# Reading mutations in a minibinder against a Holdemania protein

The target is a response regulator receiver domain protein from Holdemania.

Target sequence: MNHIAIIEDELETAHQYHDLLESYLHQRQRCAVIDLYPQGKTFLESFRKQYDLLLMDIQMDEMDGIETARYVRKQDPEVCLIFITSMEQFAIQGYQVEAFRYLLKPLNPEELFSALDKAYARIDKAAPQRILIRTLEGETQLEVNQIEYAEIRQRQLWIHCGVQLYRCNMTLNRFEELLNNPDFFRCHEGYLIHMKYVRRFGRQEVIMNSEAVIPVSRMKKNDFLAAFARYVGARQDV

Starting minibinder, 73 residues: GKKLIILIVDKLFDKLGADDIDVETIKMVDAAQQIADQKKDKMSPEDYKKYLEKQADEFIEEYKKLMEAKANQ

Computed backbone of the complex, before any changes:
């Protein structure tokens, strides 16, 4: 049973958000307990890390949503925050409190539902994905979260999982299909990277957490930027 | 949806001379992109293009101020 809070000081607006959220839950066949808070201060007095998702208006009397979120993050670095605002300039400040999504007023139901779908995908991501592959040494199960990147070298697939290295007689295309995982990106004809492990990137390469330097083909650069931004925006990290 | 991030990343490399761009910078760019996506259908394609150029320039100016502030700490 998921638990959601709406923090909004205008009563009519809070009910509008509640009705939209109820419509979403019904349409997606989900159940959640929804609590309404008219003030950030009252919400913080009740907050005990019990929520999976916060829908928070930035522009509130007494204590605004950014200030409220700073207090939340001191106690719960992981709860999904969705901000609602009429002011575009808060986007950079929303980064500082690690907002999951940042929505503009007047609230578009399609944008809210899309943000909620992404939030629930993250909340539902409980069990690690595992795949069965046939390596040169036999069949093995790989934990997908541990795969850093895969490469074609000397006509063989090489799969990098931390200190473990697996070799397969499989094409990179087939491996990508087997993974069927949007967190992986084909940045080059010979490389498939797990975006979880990208530390930084330059004009034509990415630098992985392992310090591996992996080329990004010129034709893939724009697609990589879009995929990586989407990946980073969907994730909360320290 | 991806045009603002491309504009900003190109300006970071070309105008600011960045050698590489870290994850934290992309988080800021993504926040700006989310706002731009919500504005796309509220203006003409030509006005949207002008909006994106303006937003990219403003991002770069705020980014420079942030980096200068960090360097002075």
């Amino acid at each position: 049973m998921n638990h959601i809070a709406i923090i909004e000081d205008e009563l009519e607006t809070a009910h509008q958000y509640h009705d939209l959220l109820e419509s979403y839950l019904h349409q997606r066949q989900r159940c959640a307990v929804i609590d309404l808070y008219p003030q950030g201060k009252t919400f913080l007095e009740s907050f005990r890390k019990q929520y999976d998702l916060l829908l928070m208006d930035i522009q509130m009397d007494e204590m605004d949503g950014i200030e409220t979120a700073r207090y939340v993050r001191k106690q719960d670095p992981e709860v999904c925050l969705i901000f609602i605002t009429s002011m575009e300039q808060f986007a950079i400040q929303g980064y500082q409190v690690e907002a999951f999504r940042y929505l503009l007023k007047p609230l578009n139901p399609e944008e809210l539902f899309s943000a909620l779908d992404k939030a629930y995908a993250r909340i539902d991501k409980a069990a690690p994905q595992r795949i069965l592959i046939r390596t040169l040494e036999g069949e093995t199960q790989l934990e997908v979260n541990q795969i850093e990147y895969a490469e074609i070298r000397q006509r063989q697939l090489w799969i990098h999982c931390g200190v473990q290295l697996y070799r397969c007689n499989m094409t990179l295309n087939r491996f990508e299909e087997l993974l069927n995982n949007p967190d992986f990106f084909r940045c080059h004809e010979g490389y498939l990277i797990h975006m979880k492990y990208v530390r930084r990137f330059g004009r034509q390469e990415v630098i992985m957490n392992s310090e591996a330097v992996i080329p990004v083909s010129r034709m893939k650069k724009n697609d990589f930027l879009a995929a990586f931004a989407r990946y980073v925006g969907a994730r909360q990290d320290v | 949806g991806k045009k603002l991030i491309i504009l900003i990343v190109d300006k970071l490399f070309d105008k600011l001379g960045a050698d590489d761009i870290d994850v934290e910078t992309i988080k800021m760019v993504d926040a700006a992109q989310q706002i731009a996506d919500q504005k796309k259908d509220k203006m003409s394609p030509e006005d949207y293009k002008k909006y994106l150029e303006k937003q990219a320039d403003e991002f770069i100016e705020e980014y420079k101020k942030l980096m200068e502030a960090k360097a002075n700490q």

Every structure and binding outcome here comes from computation, and none has been measured in an experiment.

## Round 1

What happens with methionine in place of the binder's Ile21? This loop residue rests against the target's Phe201, and their backbones share a hydrogen bond.

The mutation is predicted to be harmful, and the starting design remains the parent, the best design so far. The variant cannot be placed reliably on the target, so its contacts are unknown. Perhaps branched isoleucine steadies the backbone pairing better than flexible methionine does.

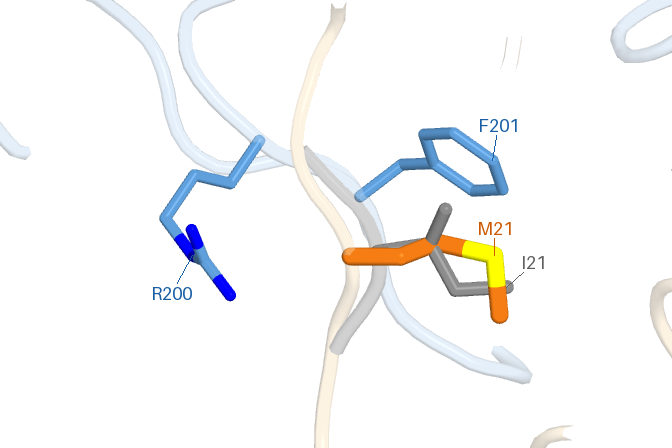
Methionine in place of Ile21 near target Arg200 and Phe201, with the old side chain gray, the new one orange and target residues blue. The close-ups each come from a single predicted structure, whose polar contacts are dashed; the text counts only contacts that most of the models share.

## Round 2

How does arginine fare in place of Phe13, in the binder's first helix? The phenylalanine lies against target Phe201, Gly202 and Arg203, with a backbone hydrogen bond to the last.

Arginine is predicted to be harmful and is dropped. No dependable bound arrangement emerges. A likely reason is that a flat, nonpolar packing surface gives way to a positive charge beside the target's own arginine.

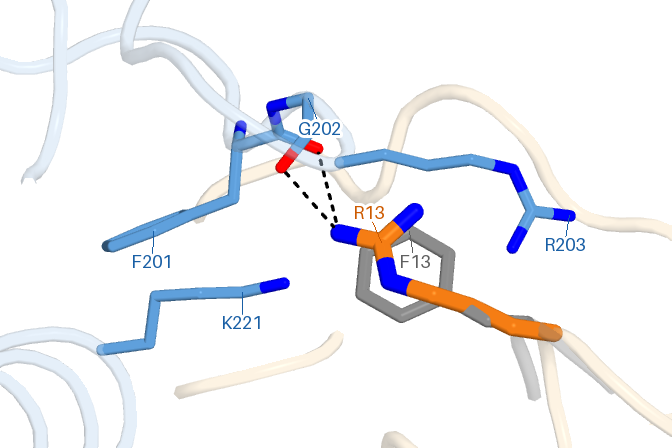
Arginine in place of Phe13, with target Phe201, Gly202, Arg203 and Lys221.

## Round 3

Asp10, in the binder's first helix, forms a salt bridge with target Lys221. What does glutamate do in its place, with the same charge and one more carbon?

It is predicted to be harmless but brings no gain, so the parent stays. Glu10 holds no lasting contact with the target, which suggests that the salt bridge contributes little.

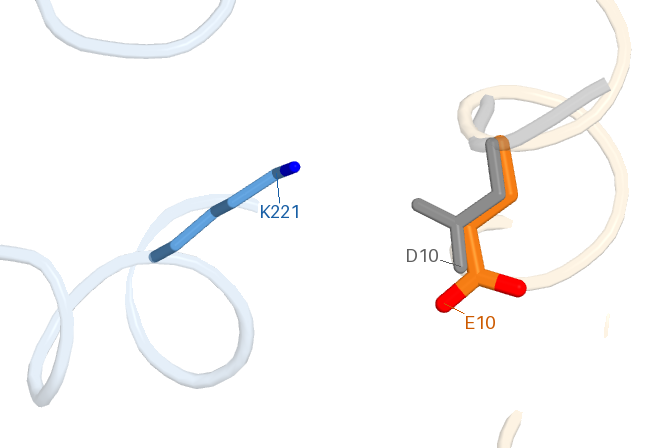
Glutamate in place of Asp10, beside target Lys221.

## Round 4

What about isoleucine in place of the binder's Phe13? A branched hydrocarbon replaces the ring that covers target Phe201, Gly202 and Arg203.

This is predicted to be very harmful, and phenylalanine stays. There is no trustworthy model of the new contacts, but hydrophobicity alone seems insufficient: isoleucine probably lacks the ring's reach and flat face.

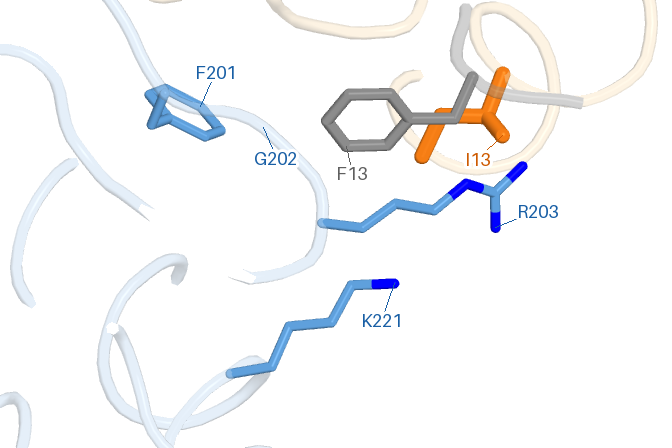
Isoleucine in place of Phe13, with target Phe201, Gly202, Arg203 and Lys221.

## Round 5

Val23 opens the binder's second helix and touches target Arg199, Phe228 and Val232. What would you expect from proline in its place?

Proline is predicted to be helpful, and this variant becomes the parent. Pro23 keeps Arg199 and Phe228 but leaves Val232, while binder Lys27 gains a hydrogen bond to the backbone of target Arg235. Proline disrupts the middle of a helix but often suits its first turn, where its rigidity may help set the helix's position.

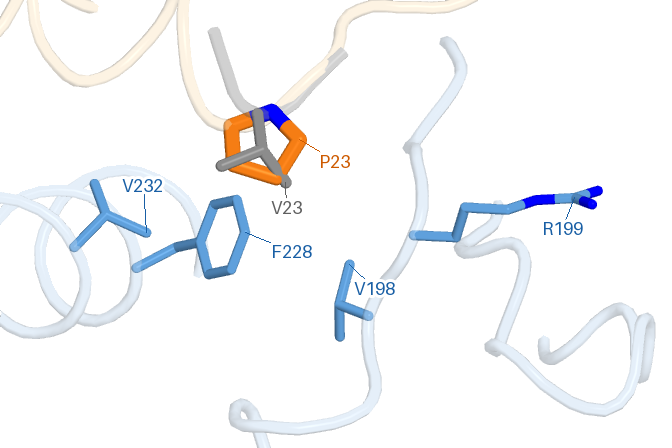
Proline in place of Val23, with target Val198, Arg199, Phe228 and Val232.

## Round 6

What follows from lysine in place of Ile5? In the parent, this residue of the first helix sits against Leu225 and Ala229 on a target helix.

The prediction is that lysine is very harmful, so Ile5 is retained. The variant finds no convincing position on the target. Presumably a charged group is costly to bury against two nonpolar side chains that cannot replace its surrounding water.

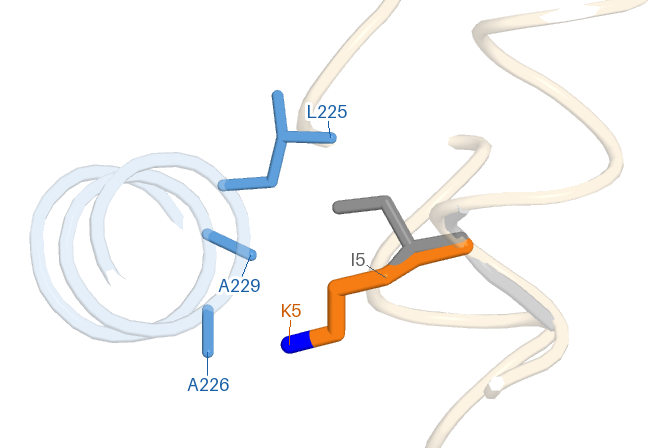
Lysine in place of Ile5, with the variant overlaid on the parent's pose beside target Leu225, Ala226 and Ala229.

## Round 7

Next door, binder Ile6 touches target Asn222. Does it matter if leucine takes its place, moving the branch one carbon outward?

The swap is predicted to be harmless, with no advantage, and is not kept. Leu6 reaches target Leu225 as well as Asn222, but binder Ile5 loses Leu225. Binder Lys2 and Ile35 pick up target Ala226 and Ala91, respectively. The packing seems to be redistributed without becoming better.

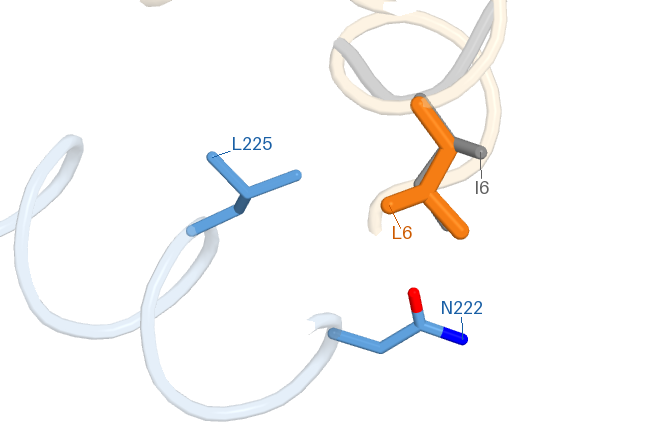
Leucine in place of Ile6, with the parent overlaid on the new pose beside target Asn222 and Leu225.

## Round 8

What does one added hydroxyl do, with tyrosine in place of the binder's Phe13? The existing ring meets target Phe201, Gly202 and Arg203.

Tyrosine is predicted to be harmful, and the parent stands. Tyr13 touches Gly202 and Arg203 and hydrogen bonds to their backbones, but loses Phe201. Elsewhere, binder Asp20 meets Phe201, and binder Lys27 bonds to the backbone of target Gln236. These additions apparently fail to repay the lost packing between aromatic residues.

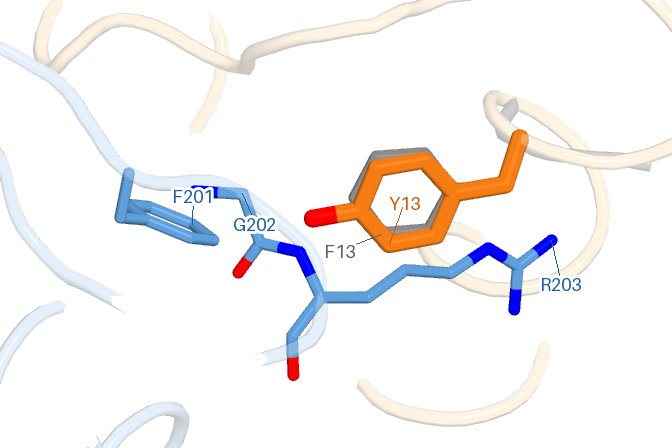
Tyrosine in place of Phe13, with the parent overlaid on the new pose beside target Phe201, Gly202 and Arg203.

## Round 9

Ile26, in the binder's second helix, faces a nonpolar patch of target Phe201, Phe228, Ala229 and Val232. How does methionine do in its place?

It is predicted to be very helpful and passes into the new parent. Met26 keeps the first three contacts and gives up Val232. Binder Asp30 now meets target Gly233, and binder Ile35 meets target Ala91. An unbranched, pliable chain may fit the two rings better and let the whole helix settle.

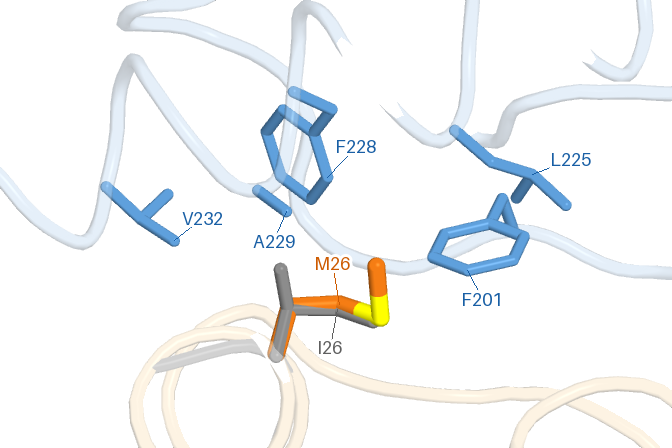
Methionine in place of Ile26, with the previous parent overlaid on the new pose beside target Phe201, Leu225, Phe228, Ala229 and Val232.

## Round 10

With Met26 now in the binder, what comes of tyrosine in place of Phe13? The phenylalanine still lies on target Phe201, Gly202 and Arg203.

Once again the mutation is predicted to be harmful and is set aside. Tyr13 packs and hydrogen bonds with Gly202 and Arg203 while leaving Phe201, which binder Asp20 picks up. The same pattern in two parents suggests a local preference for the plain ring.

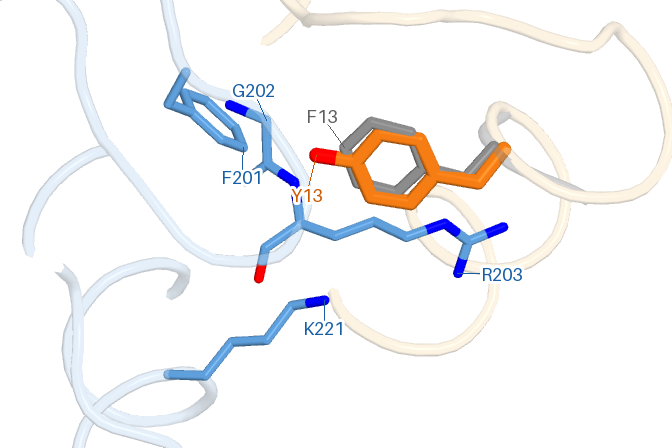
Tyrosine in place of Phe13, with target Phe201, Gly202, Arg203 and Lys221.

## Round 11

What is the effect of reversing a charge, with glutamate in place of Lys54? This residue of the binder's third helix has no persistent target contact.

The reversal is predicted to be harmless, leaving the parent as it is. Glu54 has no steady partner on the target either, and is probably too distant for its charge to matter.

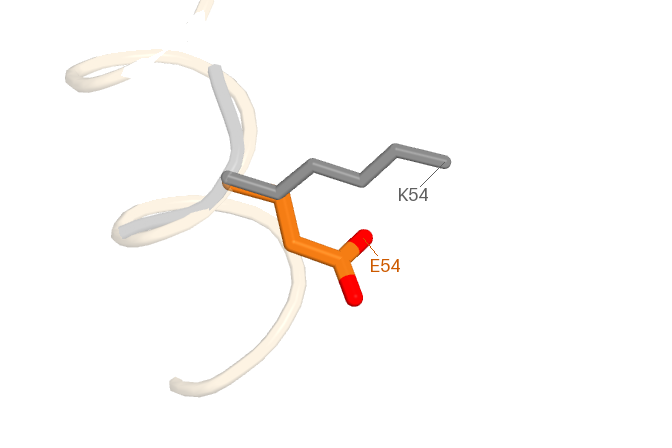
Glutamate in place of Lys54, with no target residue near enough to draw.

## Round 12

And glutamate in place of Lys27, in the binder's second helix? Here the lysine leans on target Tyr95 and Val232.

This one is predicted to be harmful, so lysine stays. Glu27 touches the same two residues, but binder Glu24 loses its hydrogen bond to Tyr95. A second negative charge one helical turn away may push Glu24 out of position.

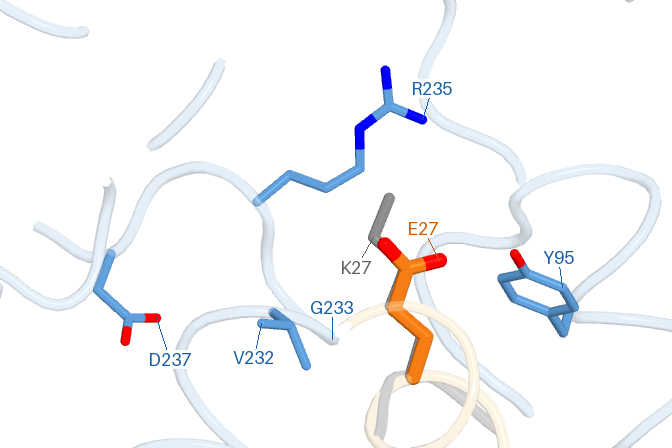
Glutamate in place of Lys27, with target Tyr95, Val232, Gly233, Arg235 and Asp237.

## Round 13

The binder's loop residue Asp22 only grazes target Arg199 and Arg200. What changes with the longer glutamate in its place?

Very little: it is predicted to be harmless and is not adopted. Glu22 still just brushes the arginines, although binder Asp20 gains contact with target Phe201. Extra length apparently does not secure a salt bridge here.

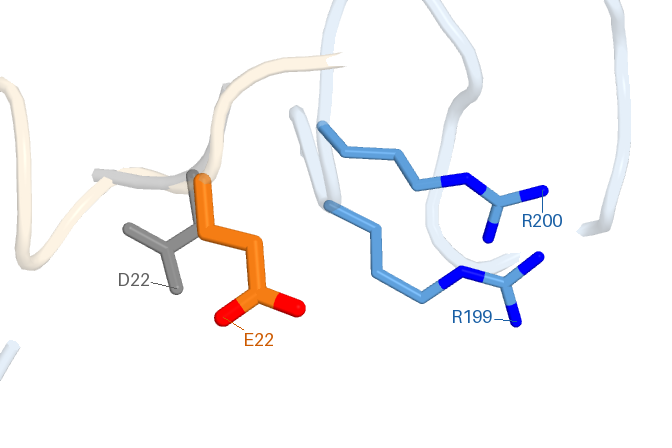
Glutamate in place of Asp22, beside target Arg199 and Arg200.

## Round 14

Lys3, at the start of the binder's first helix, makes no sustained contact with the target. What do you expect from glutamate in its place?

The mutation is predicted to be helpful and is carried forward. Glu3 has no steady target contact itself, but its neighbor Lys2 gains a salt bridge with target Asp223 and packs against Ala226. The effect seems indirect: a negative charge suits a helix's amino end, and may steady this one so that Lys2 can engage.

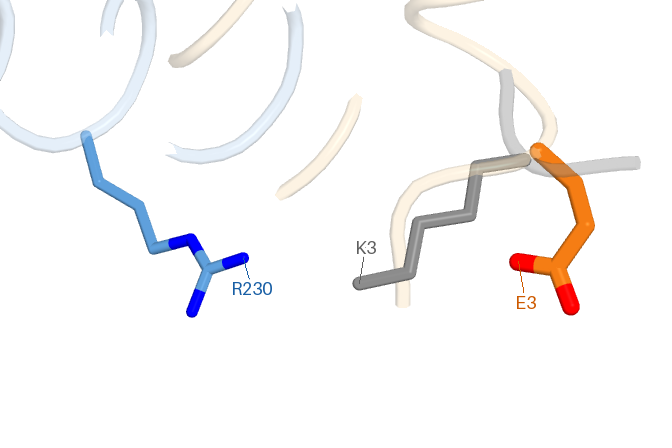
Glutamate in place of Lys3, with target Arg230.

## Round 15

Gln34, in the binder's second helix, lies against target Arg101 and hydrogen bonds to the backbone of Tyr102. What does glutamate bring in its place?

It is predicted to be harmless but no better, so glutamine remains. Glu34 still packs against Arg101 and forms salt bridges with it and target Arg230, but loses the backbone bond. The gains and the loss may roughly cancel.

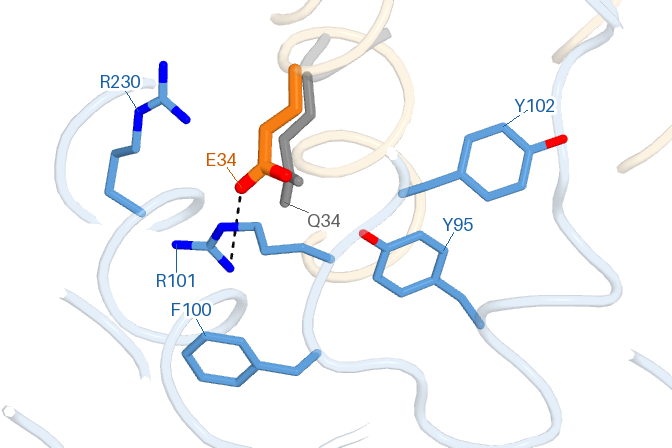
Glutamate in place of Gln34, with target Tyr95, Phe100, Arg101, Tyr102 and Arg230.

## The design and its interface

The best design has proline in place of Val23, methionine in place of Ile26 and glutamate in place of Lys3. Its predicted binding is far better than the starting design's, and its interface is modelled with confidence.

Final sequence: GKELIILIVDKLFDKLGADDIDPETMKMVDAAQQIADQKKDKMSPEDYKKYLEKQADEFIEEYKKLMEAKANQ

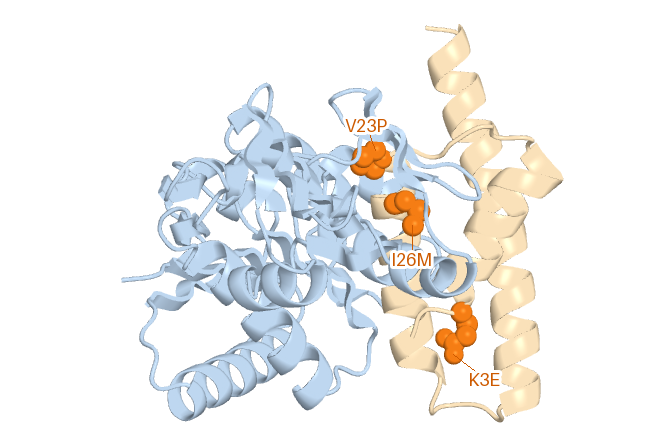
The final complex, with the target pale blue, the binder pale orange and side chains that differ from the start as orange spheres.

So what does this target want? The predictions favor nonpolar side chains shaped to fit around its Phe201, Leu225, Phe228 and Ala229. On the binder, that means isoleucine at 5 and 21, phenylalanine at 13, rigid proline at 23 and especially flexible methionine at 26. They also favor lysine at 27 and, probably indirectly, glutamate at 3.

The modelled interface also includes salt bridges from binder Asp14 and Asp20 to target Arg203 and Arg200, respectively, and a patch where binder Ile35, Gln38 and Lys39 meet target Leu104. No round tests those positions.

The predictions argue against lysine at binder position 5, methionine at 21, glutamate at 27, and arginine, isoleucine or tyrosine at 13. They favor preserving the nonpolar fit over adding hydrogen bonds at its expense.